Substitutions in a nanobody designed against a fission yeast Cx9C protein

The target is the mitochondrial Cx9C motif-containing protein 4 from Schizosaccharomyces.

Target sequence: MVDCQKEACNLQSCIQRNQYNQGNCEKFVNDLLLCCKRWYDKNSLTGNEAPHTCPELKPLLRQLSSRNLT

Starting nanobody, numbered sequentially along the chain: QVQLVESGGGLVQAGGSLRLSCAASGFTISNSIGYWYRQAPGKEREWVAAITPDGRYIRYADSVKGRFTISRDNAKNTVYLQMNSLKPEDTAVYYCNVEKIISPYEGEDYWGQGTQVTVSA

Modelled complex:
Amino acid sequence: MVDCQKEACNLQSCIQRNQYNQGNCEKFVNDLLLCCKRWYDKNSLTGNEAPHTCPELKPLLRQLSSRNLT
Amino acid sequence: QVQLVESGGGLVQAGGSLRLSCAASGFTISNSIGYWYRQAPGKEREWVAAITPDGRYIRYADSVKGRFTISRDNAKNTVYLQMNSLKPEDTAVYYCNVEKIISPYEGEDYWGQGTQVTVSA
């Protein structure tokens, strides 16, 4: 089951390493968002909660669209 | 002034089809995410479908998957919902929601007033 925990951990590690270089983690943000997109592609939205590591559908779609990841 | 106007609702027999339209005025929807929601009497409003600004990513609630199709025509500033194989449980007020993207972290929502869809047995 895809839960995007690896992607979330990778992003968190990047943030910790790069707190003085704020833009260096965009790849990991994109990786997490794409993992979350795959989770929604596989799972029903009929009341199941998204993984703790993923945004709700509306914020997810906004971020994906803003970043041209659709 | 910004407006969303839904149209195309009505009374239809089970197994029938309807096409809903949501026409926007006062802003351009090309940088907006389109949504349809519905609310049956005595129930909470539920999400039905979503379409990204470029139309490349589309999602449906499981209850309508395979029967409903969301689409958009950015040149006409309109979002659509084609509803086929309608069932009595699809009876609801259908709402158009358009989210204008301000940033990855901020959107501005606009709602229509709704259009009634009634599906008789």
């Amino acid at each position: 089951m895809v839960d995007c925990q690896k992607e979330a951990c990778n992003l968190q590690s990047c943030i910790q390493r790069n707190q003085y270089n704020q833009g260096n983690c965009e790849k990991f943000v994109n990786d997490l968002l794409l993992c979350c997109k795959r989770w929604y592609d596989k799972n029903s939205l009929t009341g199941n909660e998204a993984p703790h590591t993923c945004p709700e559908l509306k914020p997810l779609l906004r971020q994906l669209s803003s970043r041209n990841l659709t | 002034q910004v407006q969303l106007v839904e149209s195309g609702g009505g009374l239809v027999q089970a197994g029938g089809s309807l096409r809903l339209s949501c026409a926007a005025s006062g802003f351009t929807i090309s940088n907006s995410i389109g949504y349809w929601y519905r609310q049956a009497p005595g129930k909470e409003r539920e999400w039905v479908a979503a379409i990204t600004p470029d139309g490349r990513y589309i999602r449906y609630a499981d209850s309508v998957k395979g029967r409903f199709t969301i689409s958009r025509d950015n040149a006409k500033n309109t979002v659509y919902l084609q509803m086929n194989s309608l069932k009595p449980e699809d009876t609801a007020v259908y709402y158009c929601n358009v989210e204008k993207i301000i940033s990855p972290y901020e959107g501005e929502d606009y709602w229509g007033q709704g259009t009634q869809v009634t599906v008789s047995a």

All structures and binding outcomes described here come from computation, and none has been measured experimentally.

The first candidate, Y57K, replaces a CDR2 tyrosine that packs against target Lys37, Asp41, Leu61 and Thr70 and hydrogen-bonds to Asp41. The predicted effect is strongly negative, and the nanobody no longer settles into a reliable binding position. A lysine probably covers this partly hydrophobic patch poorly, while placing a positive charge near target Lys37. The starting design remains the parent sequence, which changes only when a candidate improves on it.

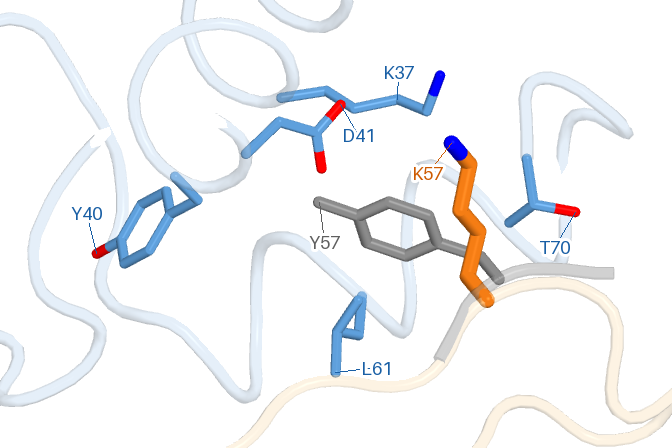
Y57K, with the old side chain in gray, the new one in orange, and target Lys37, Tyr40, Asp41, Leu61 and Thr70 in blue. The close-ups each come from a single predicted structure, whose polar contacts are dashed; the discussion ignores those that don't recur across predictions.

In CDR3, I101F enlarges a side chain that rests against target Arg62. This is predicted to diminish binding. The phenylalanine reaches both Arg62 and Ser66, and binder Tyr37 meets target Lys58, but binder Pro53 and Pro104 lose their packing on the target and the salt bridge from binder Glu99 to Lys58 breaks. The ring may be too bulky to fit without displacing its neighbours.

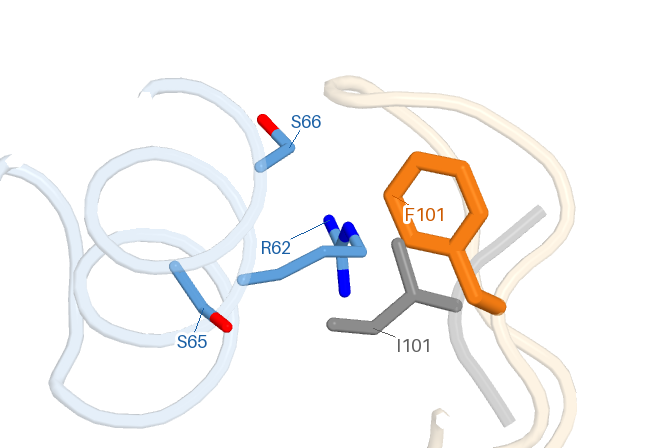
I101F beside target Arg62, Ser65 and Ser66.

R56Y alters a CDR2 arginine that only grazes target Thr70. The predicted effect is neutral. Tyrosine makes the same marginal contact, which suggests that neither the charge nor the ring matters much at this edge of the interface.

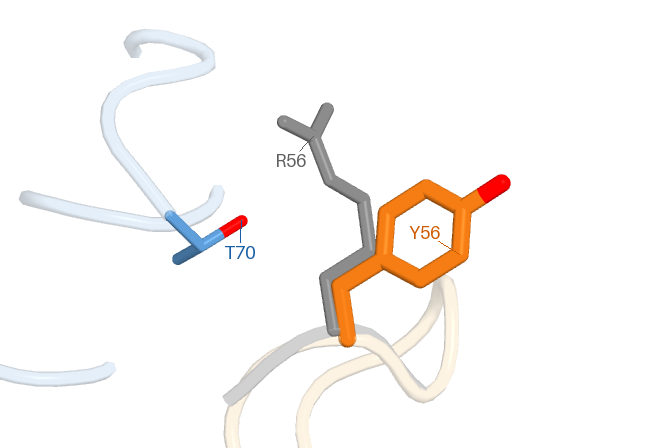
R56Y beside target Thr70.

E106D shortens a CDR3 acid in faint contact with target Arg62. Predicted binding is essentially unchanged. Aspartate keeps the charge and the faint contact, and new packing between binder Tyr105 and target Gln63 brings no evident benefit.

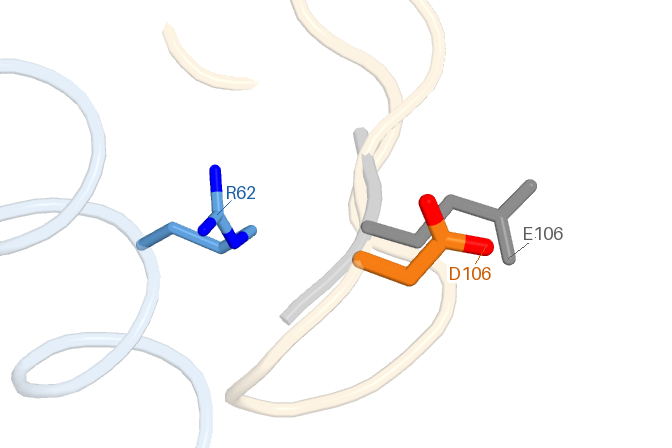
E106D beside target Arg62.

Arg59 of CDR2, which hydrogen-bonds to the backbone of target Tyr40, is replaced in R59S. The predicted effect is negative. Serine merely brushes target Leu45, and although binder Arg56 now packs on target Thr70, the bridge from binder Glu99 to target Lys58 is lost. Serine appears too short to span the gap to the target.

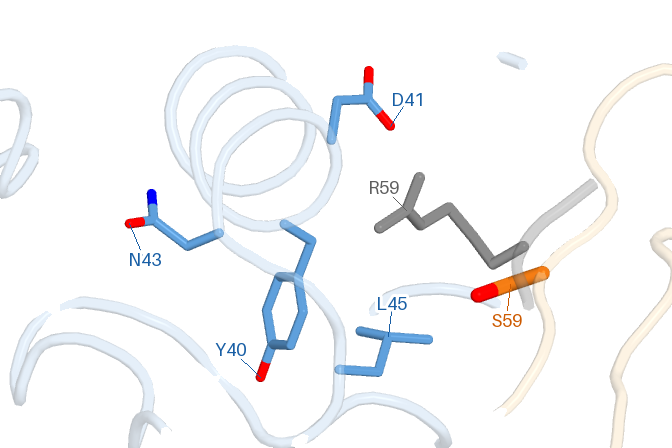
R59S with target Tyr40, Asp41, Asn43 and Leu45.

Y57M/P104I/Y105F changes binder Tyr57, on its patch around target Lys37 and Asp41, along with two CDR3 residues. Pro104 packs on target Ser66 and bonds through its backbone to Arg62, while Tyr105 hydrogen-bonds to target Arg67. The combination is predicted to diminish binding. Met57 packs on target Lys37, Leu61, Leu64 and Thr70 but leaves Asp41, which pairs with binder Arg59 as that arginine releases the target backbone. Ile104 preserves the proline's contacts, whereas Phe105 lacks the hydroxyl for bonding to Arg67. The lost hydrogen bonds are plausible causes, but no single substitution can be blamed.

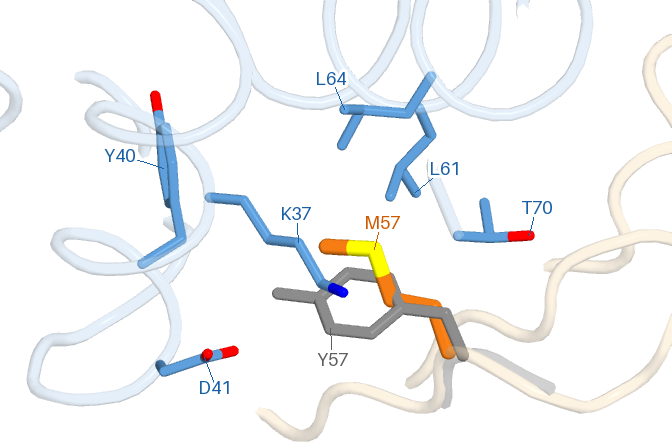
Y57M with target Lys37, Tyr40, Asp41, Leu61, Leu64 and Thr70.

S103Q lengthens a CDR3 residue lying at the fringe of target Arg62 and Ser66. It makes no appreciable difference to predicted binding. Glutamine scarcely reaches Arg62, so the position probably faces mostly solvent. Binder Tyr105 again picks up target Gln63.

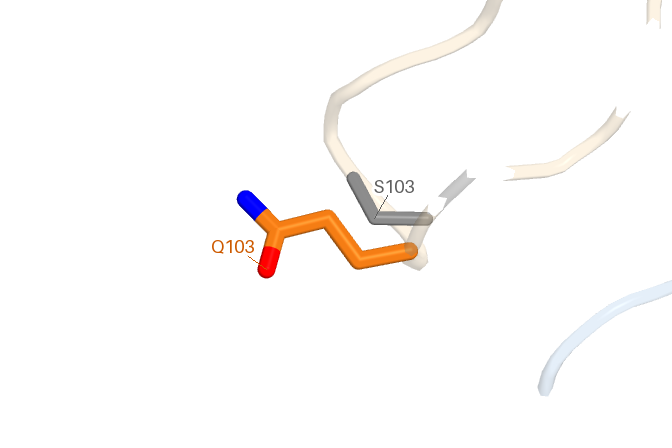
Close-up of S103Q, with no target residue near enough to be drawn.

E99L/Y105F/D109F acts on three polar CDR3 residues. Glu99 forms salt bridges with target Lys58 and Arg62, Asp109 forms one with Lys58, and Tyr105 bonds to target Arg67. The predicted effect is strongly negative, with no dependable model of the complex. Hydrophobic replacements likely leave the basic face of this target helix without partners, though their individual shares are unknown.

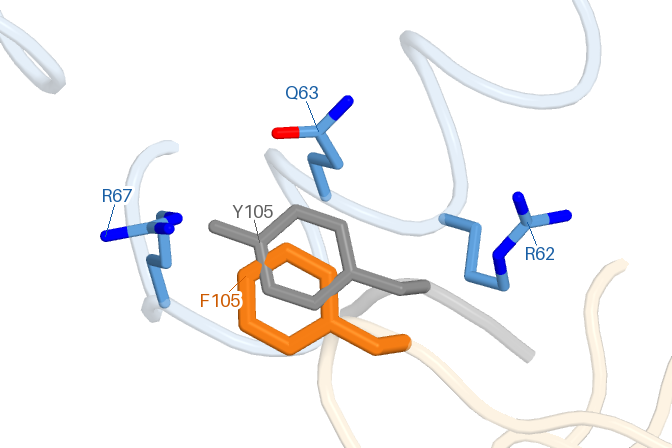
Y105F, with the variant overlaid on the parent's pose, near target Arg62, Gln63 and Arg67.

The candidate I33V/T52V/R59Y spans CDR1 and CDR2. Binder Ile33 packs on target Leu61 and Arg62, Thr52 packs on target Thr70, and Arg59 bonds to the backbone of target Tyr40. Together the substitutions are predicted to boost binding, and this candidate becomes the parent sequence. Tyr59 lies against target Tyr40, Asp41, Leu45, Leu57 and Leu61, and takes over the hydrogen bond to Asp41 from binder Tyr57. Val33 keeps Leu61, Val52 touches the target only lightly, and binder Ile101 extends to target Ser65 and Ser66, while binder Tyr35 loses Leu61. An aromatic ring with a polar tip suits a leucine-rich hollow edged by an aspartate, so Tyr59 is a likely contributor, although its effect is not isolated.

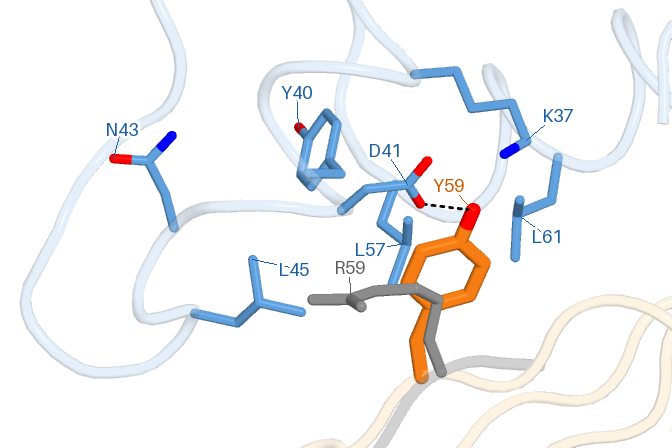
R59Y among target Lys37, Tyr40, Asp41, Leu45, Leu57 and Leu61.

R56S/E99D/I101D alters binder Arg56 at the margin of target Thr70, Glu99 with its bridges to target Lys58 and Arg62, and Ile101, which packs on target Arg62, Ser65 and Ser66. The set is predicted to diminish binding sharply, and no convincing bound arrangement emerges. Shortening one acid while putting another in a packing position may disrupt how CDR3 sits, even against a basic surface.

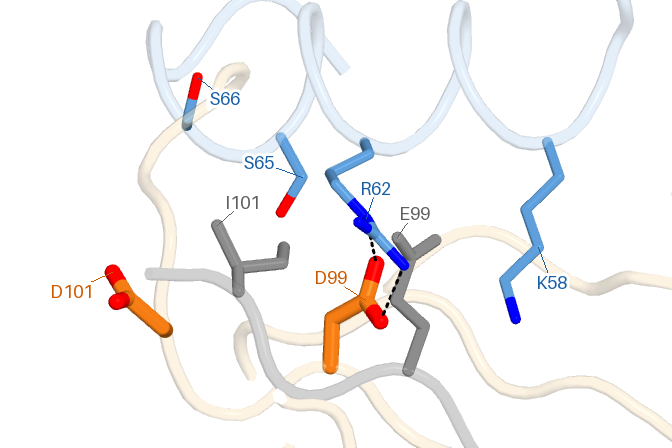
I101D and E99D with target Lys58, Arg62, Ser65 and Ser66.

G107A adds a methyl group to a CDR3 glycine that hardly contacts target Arg62. The predicted effect is negative. Alanine packs on Arg62, but binder Glu99 loses its bridge to target Lys58 and binder Tyr105 its bond to target Arg67. The loop may need glycine's small size or backbone freedom.

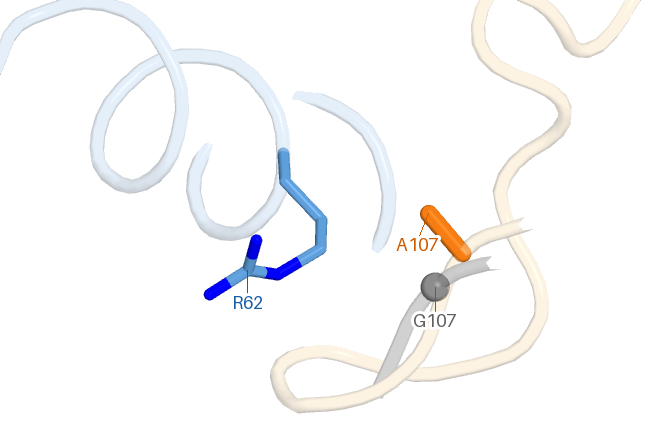
G107A beside target Arg62.

In V52S/R56L/E99Q, the binder residues replaced are Val52, lightly touching target Leu61, Ser65 and Thr70, the peripheral Arg56, and Glu99, paired with target Lys58 and Arg62. A large negative effect is predicted, and the nanobody's placement becomes uncertain. Glutamine keeps glutamate's shape but cannot form a salt bridge, which is a reasonable explanation, though the other substitutions may contribute.

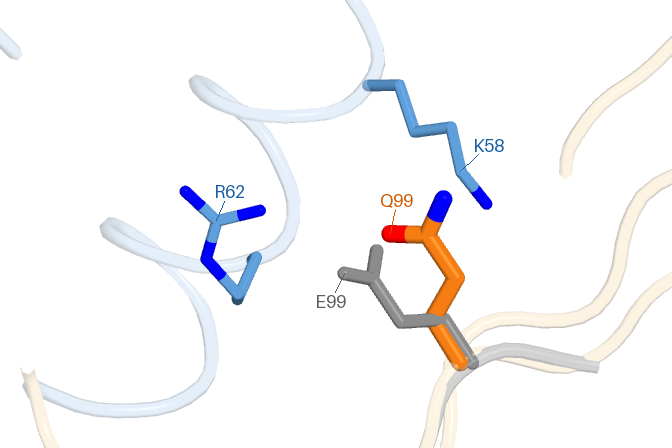
E99Q, with the variant overlaid on the parent's pose, near target Lys58 and Arg62.

Y59G/E99D/S103G shrinks binder Tyr59 in its leucine-lined hollow, Glu99 between target Lys58 and Arg62, and Ser103 near target Arg62 and Ser66. These substitutions are predicted to diminish binding. Gly59 makes no lasting contact, Asp99 bridges only to Arg62, and Gly103 stays marginal. Binder Tyr57 regains its bond to target Asp41, but binder Ile101 loses both target serines and Pro104 its backbone bond. The emptied hollow is a likely cost. The complex still forms in the model, so E99D does not always abolish it.

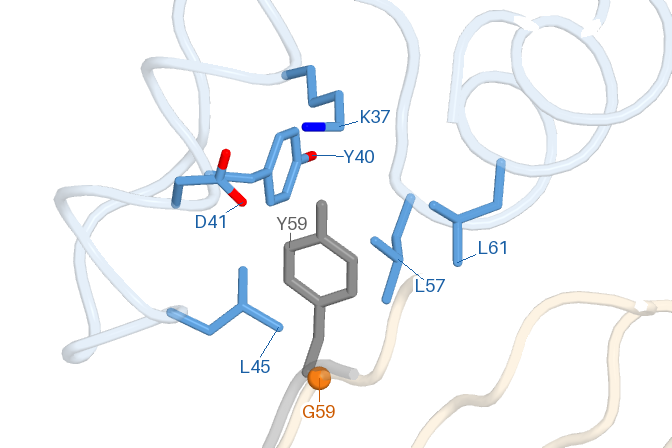
Y59G with target Lys37, Tyr40, Asp41, Leu45, Leu57 and Leu61.

P104Q replaces the CDR3 proline, which in this parent packs on target Gln63, Ser66 and Arg67 and bonds through its backbone to Arg62. The predicted effect is negative. Gln104 keeps that bond and adds hydrogen bonds to Ser66 and Arg67, yet binder Tyr105 loses Arg67 and binder Asp62 slips off target Thr46. Proline's rigidity may be worth more than the added polar contacts.

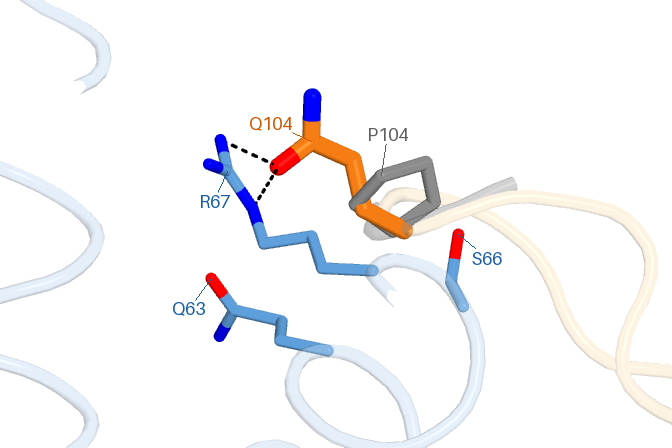
P104Q with target Gln63, Ser66 and Arg67.

G107N puts a polar side chain on the binder glycine that skims target Arg62. The substitution is predicted to diminish binding. Asparagine packs on Arg62, while binder Pro104 and Tyr105 both disengage from target Arg67. As with alanine, a side chain here seems to push the loop tip out of place.

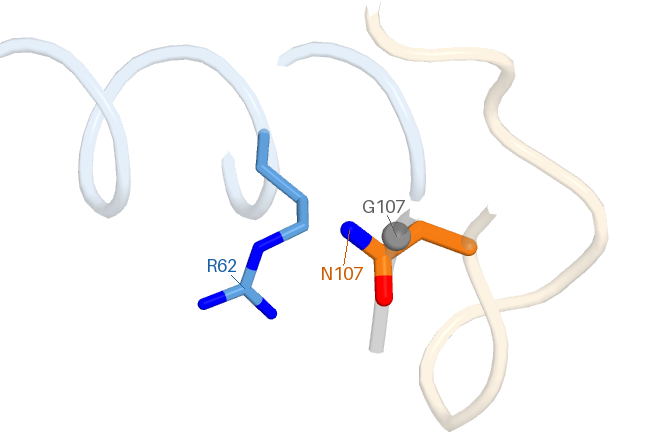
G107N beside target Arg62.

V33S exchanges the CDR1 valine packed on target Leu61 for a small polar residue. The predicted effect is negative. Serine only brushes target Ser65, and although binder Val52 moves onto Leu61, binder Ile101 loses Ser65 and Glu99 no longer forms a salt bridge with target Lys58. The leucine probably needs a hydrophobic partner at this position.

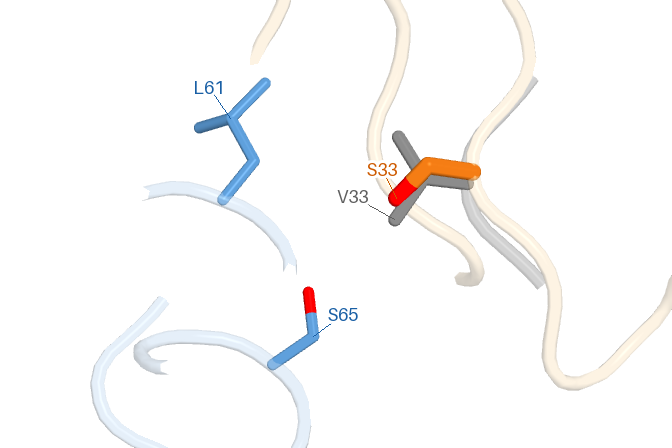
V33S with target Leu61 and Ser65.

Y105L replaces the CDR3 tyrosine that hydrogen-bonds to target Arg67. This is predicted to diminish binding. Leucine makes only glancing contact with target Arg62, as phenylalanine did earlier, suggesting that both the reach and the hydroxyl of tyrosine are useful.

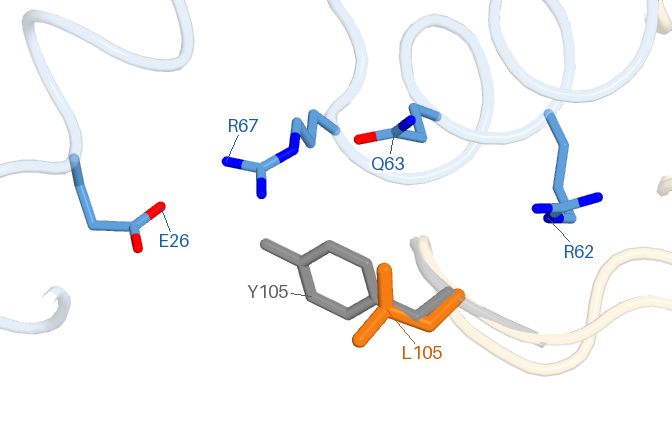
Y105L with target Glu26, Arg62, Gln63 and Arg67.

Y57I changes the CDR2 tyrosine that, in this parent, packs on target Lys37 and Thr70. The predicted effect is positive, and the candidate becomes the parent sequence. Isoleucine retains both contacts, binder Tyr35 and Val52 close onto target Leu61, and binder Asp54 bonds to Thr70. Binder Glu99 gives up its bridge to target Lys58 and its packing on Arg62, and Ile101 leaves target Ser65, so those contacts are evidently dispensable. With binder Tyr59 serving target Asp41, a compact, uncharged side chain may let CDR2 sit closer.

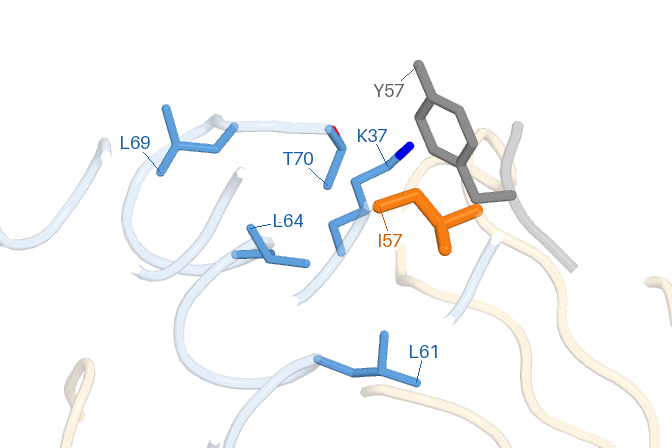
Y57I with target Lys37, Leu61, Leu64, Leu69 and Thr70.

The best design overall carries I33V/T52V/Y57I/R59Y. It has a confidently modelled interface and is predicted to bind far better than the starting nanobody.

Final sequence: QVQLVESGGGLVQAGGSLRLSCAASGFTISNSVGYWYRQAPGKEREWVAAIVPDGRIIYYADSVKGRFTISRDNAKNTVYLQMNSLKPEDTAVYYCNVEKIISPYEGEDYWGQGTQVTVSA

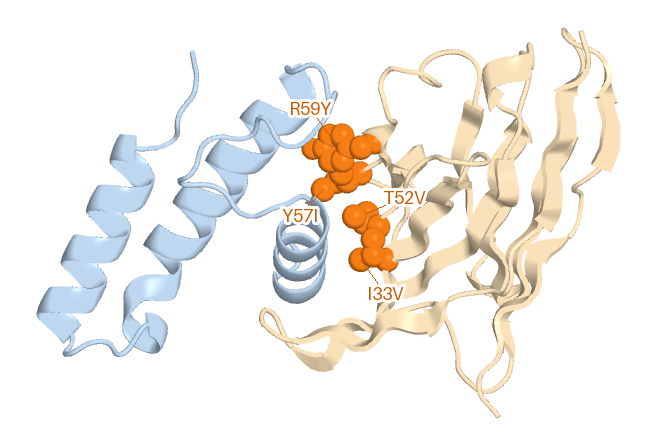
The final complex, with the target in pale blue, the binder in pale orange and side chains that differ from the start as orange spheres.

The predictions favor a binder that covers the hydrophobic patch formed by target Leu45, Leu57 and Leu61. Binder Val33, Tyr35, framework Trp47 and Val52 provide that cover, together with a tyrosine at position 59 that also bonds to target Asp41. Alongside this tyrosine, isoleucine is preferred at position 57, against target Lys37 and Thr70. The target's basic helix face calls for acidic and polar partners, with binder Glu99 at Arg62, Asp109 and Asn97 at Lys58, and Tyr105 at Arg67, although the acids were changed only in combinations. Binder Ile101, Pro104 and Gly107 appear to keep CDR3 seated, whereas positions 56, 103 and 106 tolerate the single substitutions tried.

The predictions disfavor lysine at binder position 57, very small residues at 59, serine at 33, a bulky ring at 101, and loss of the charge at 99 or the tyrosine at 105. They also weigh against replacing Pro104 or Gly107, where a new local contact comes at the expense of the loop's hold on target Arg67.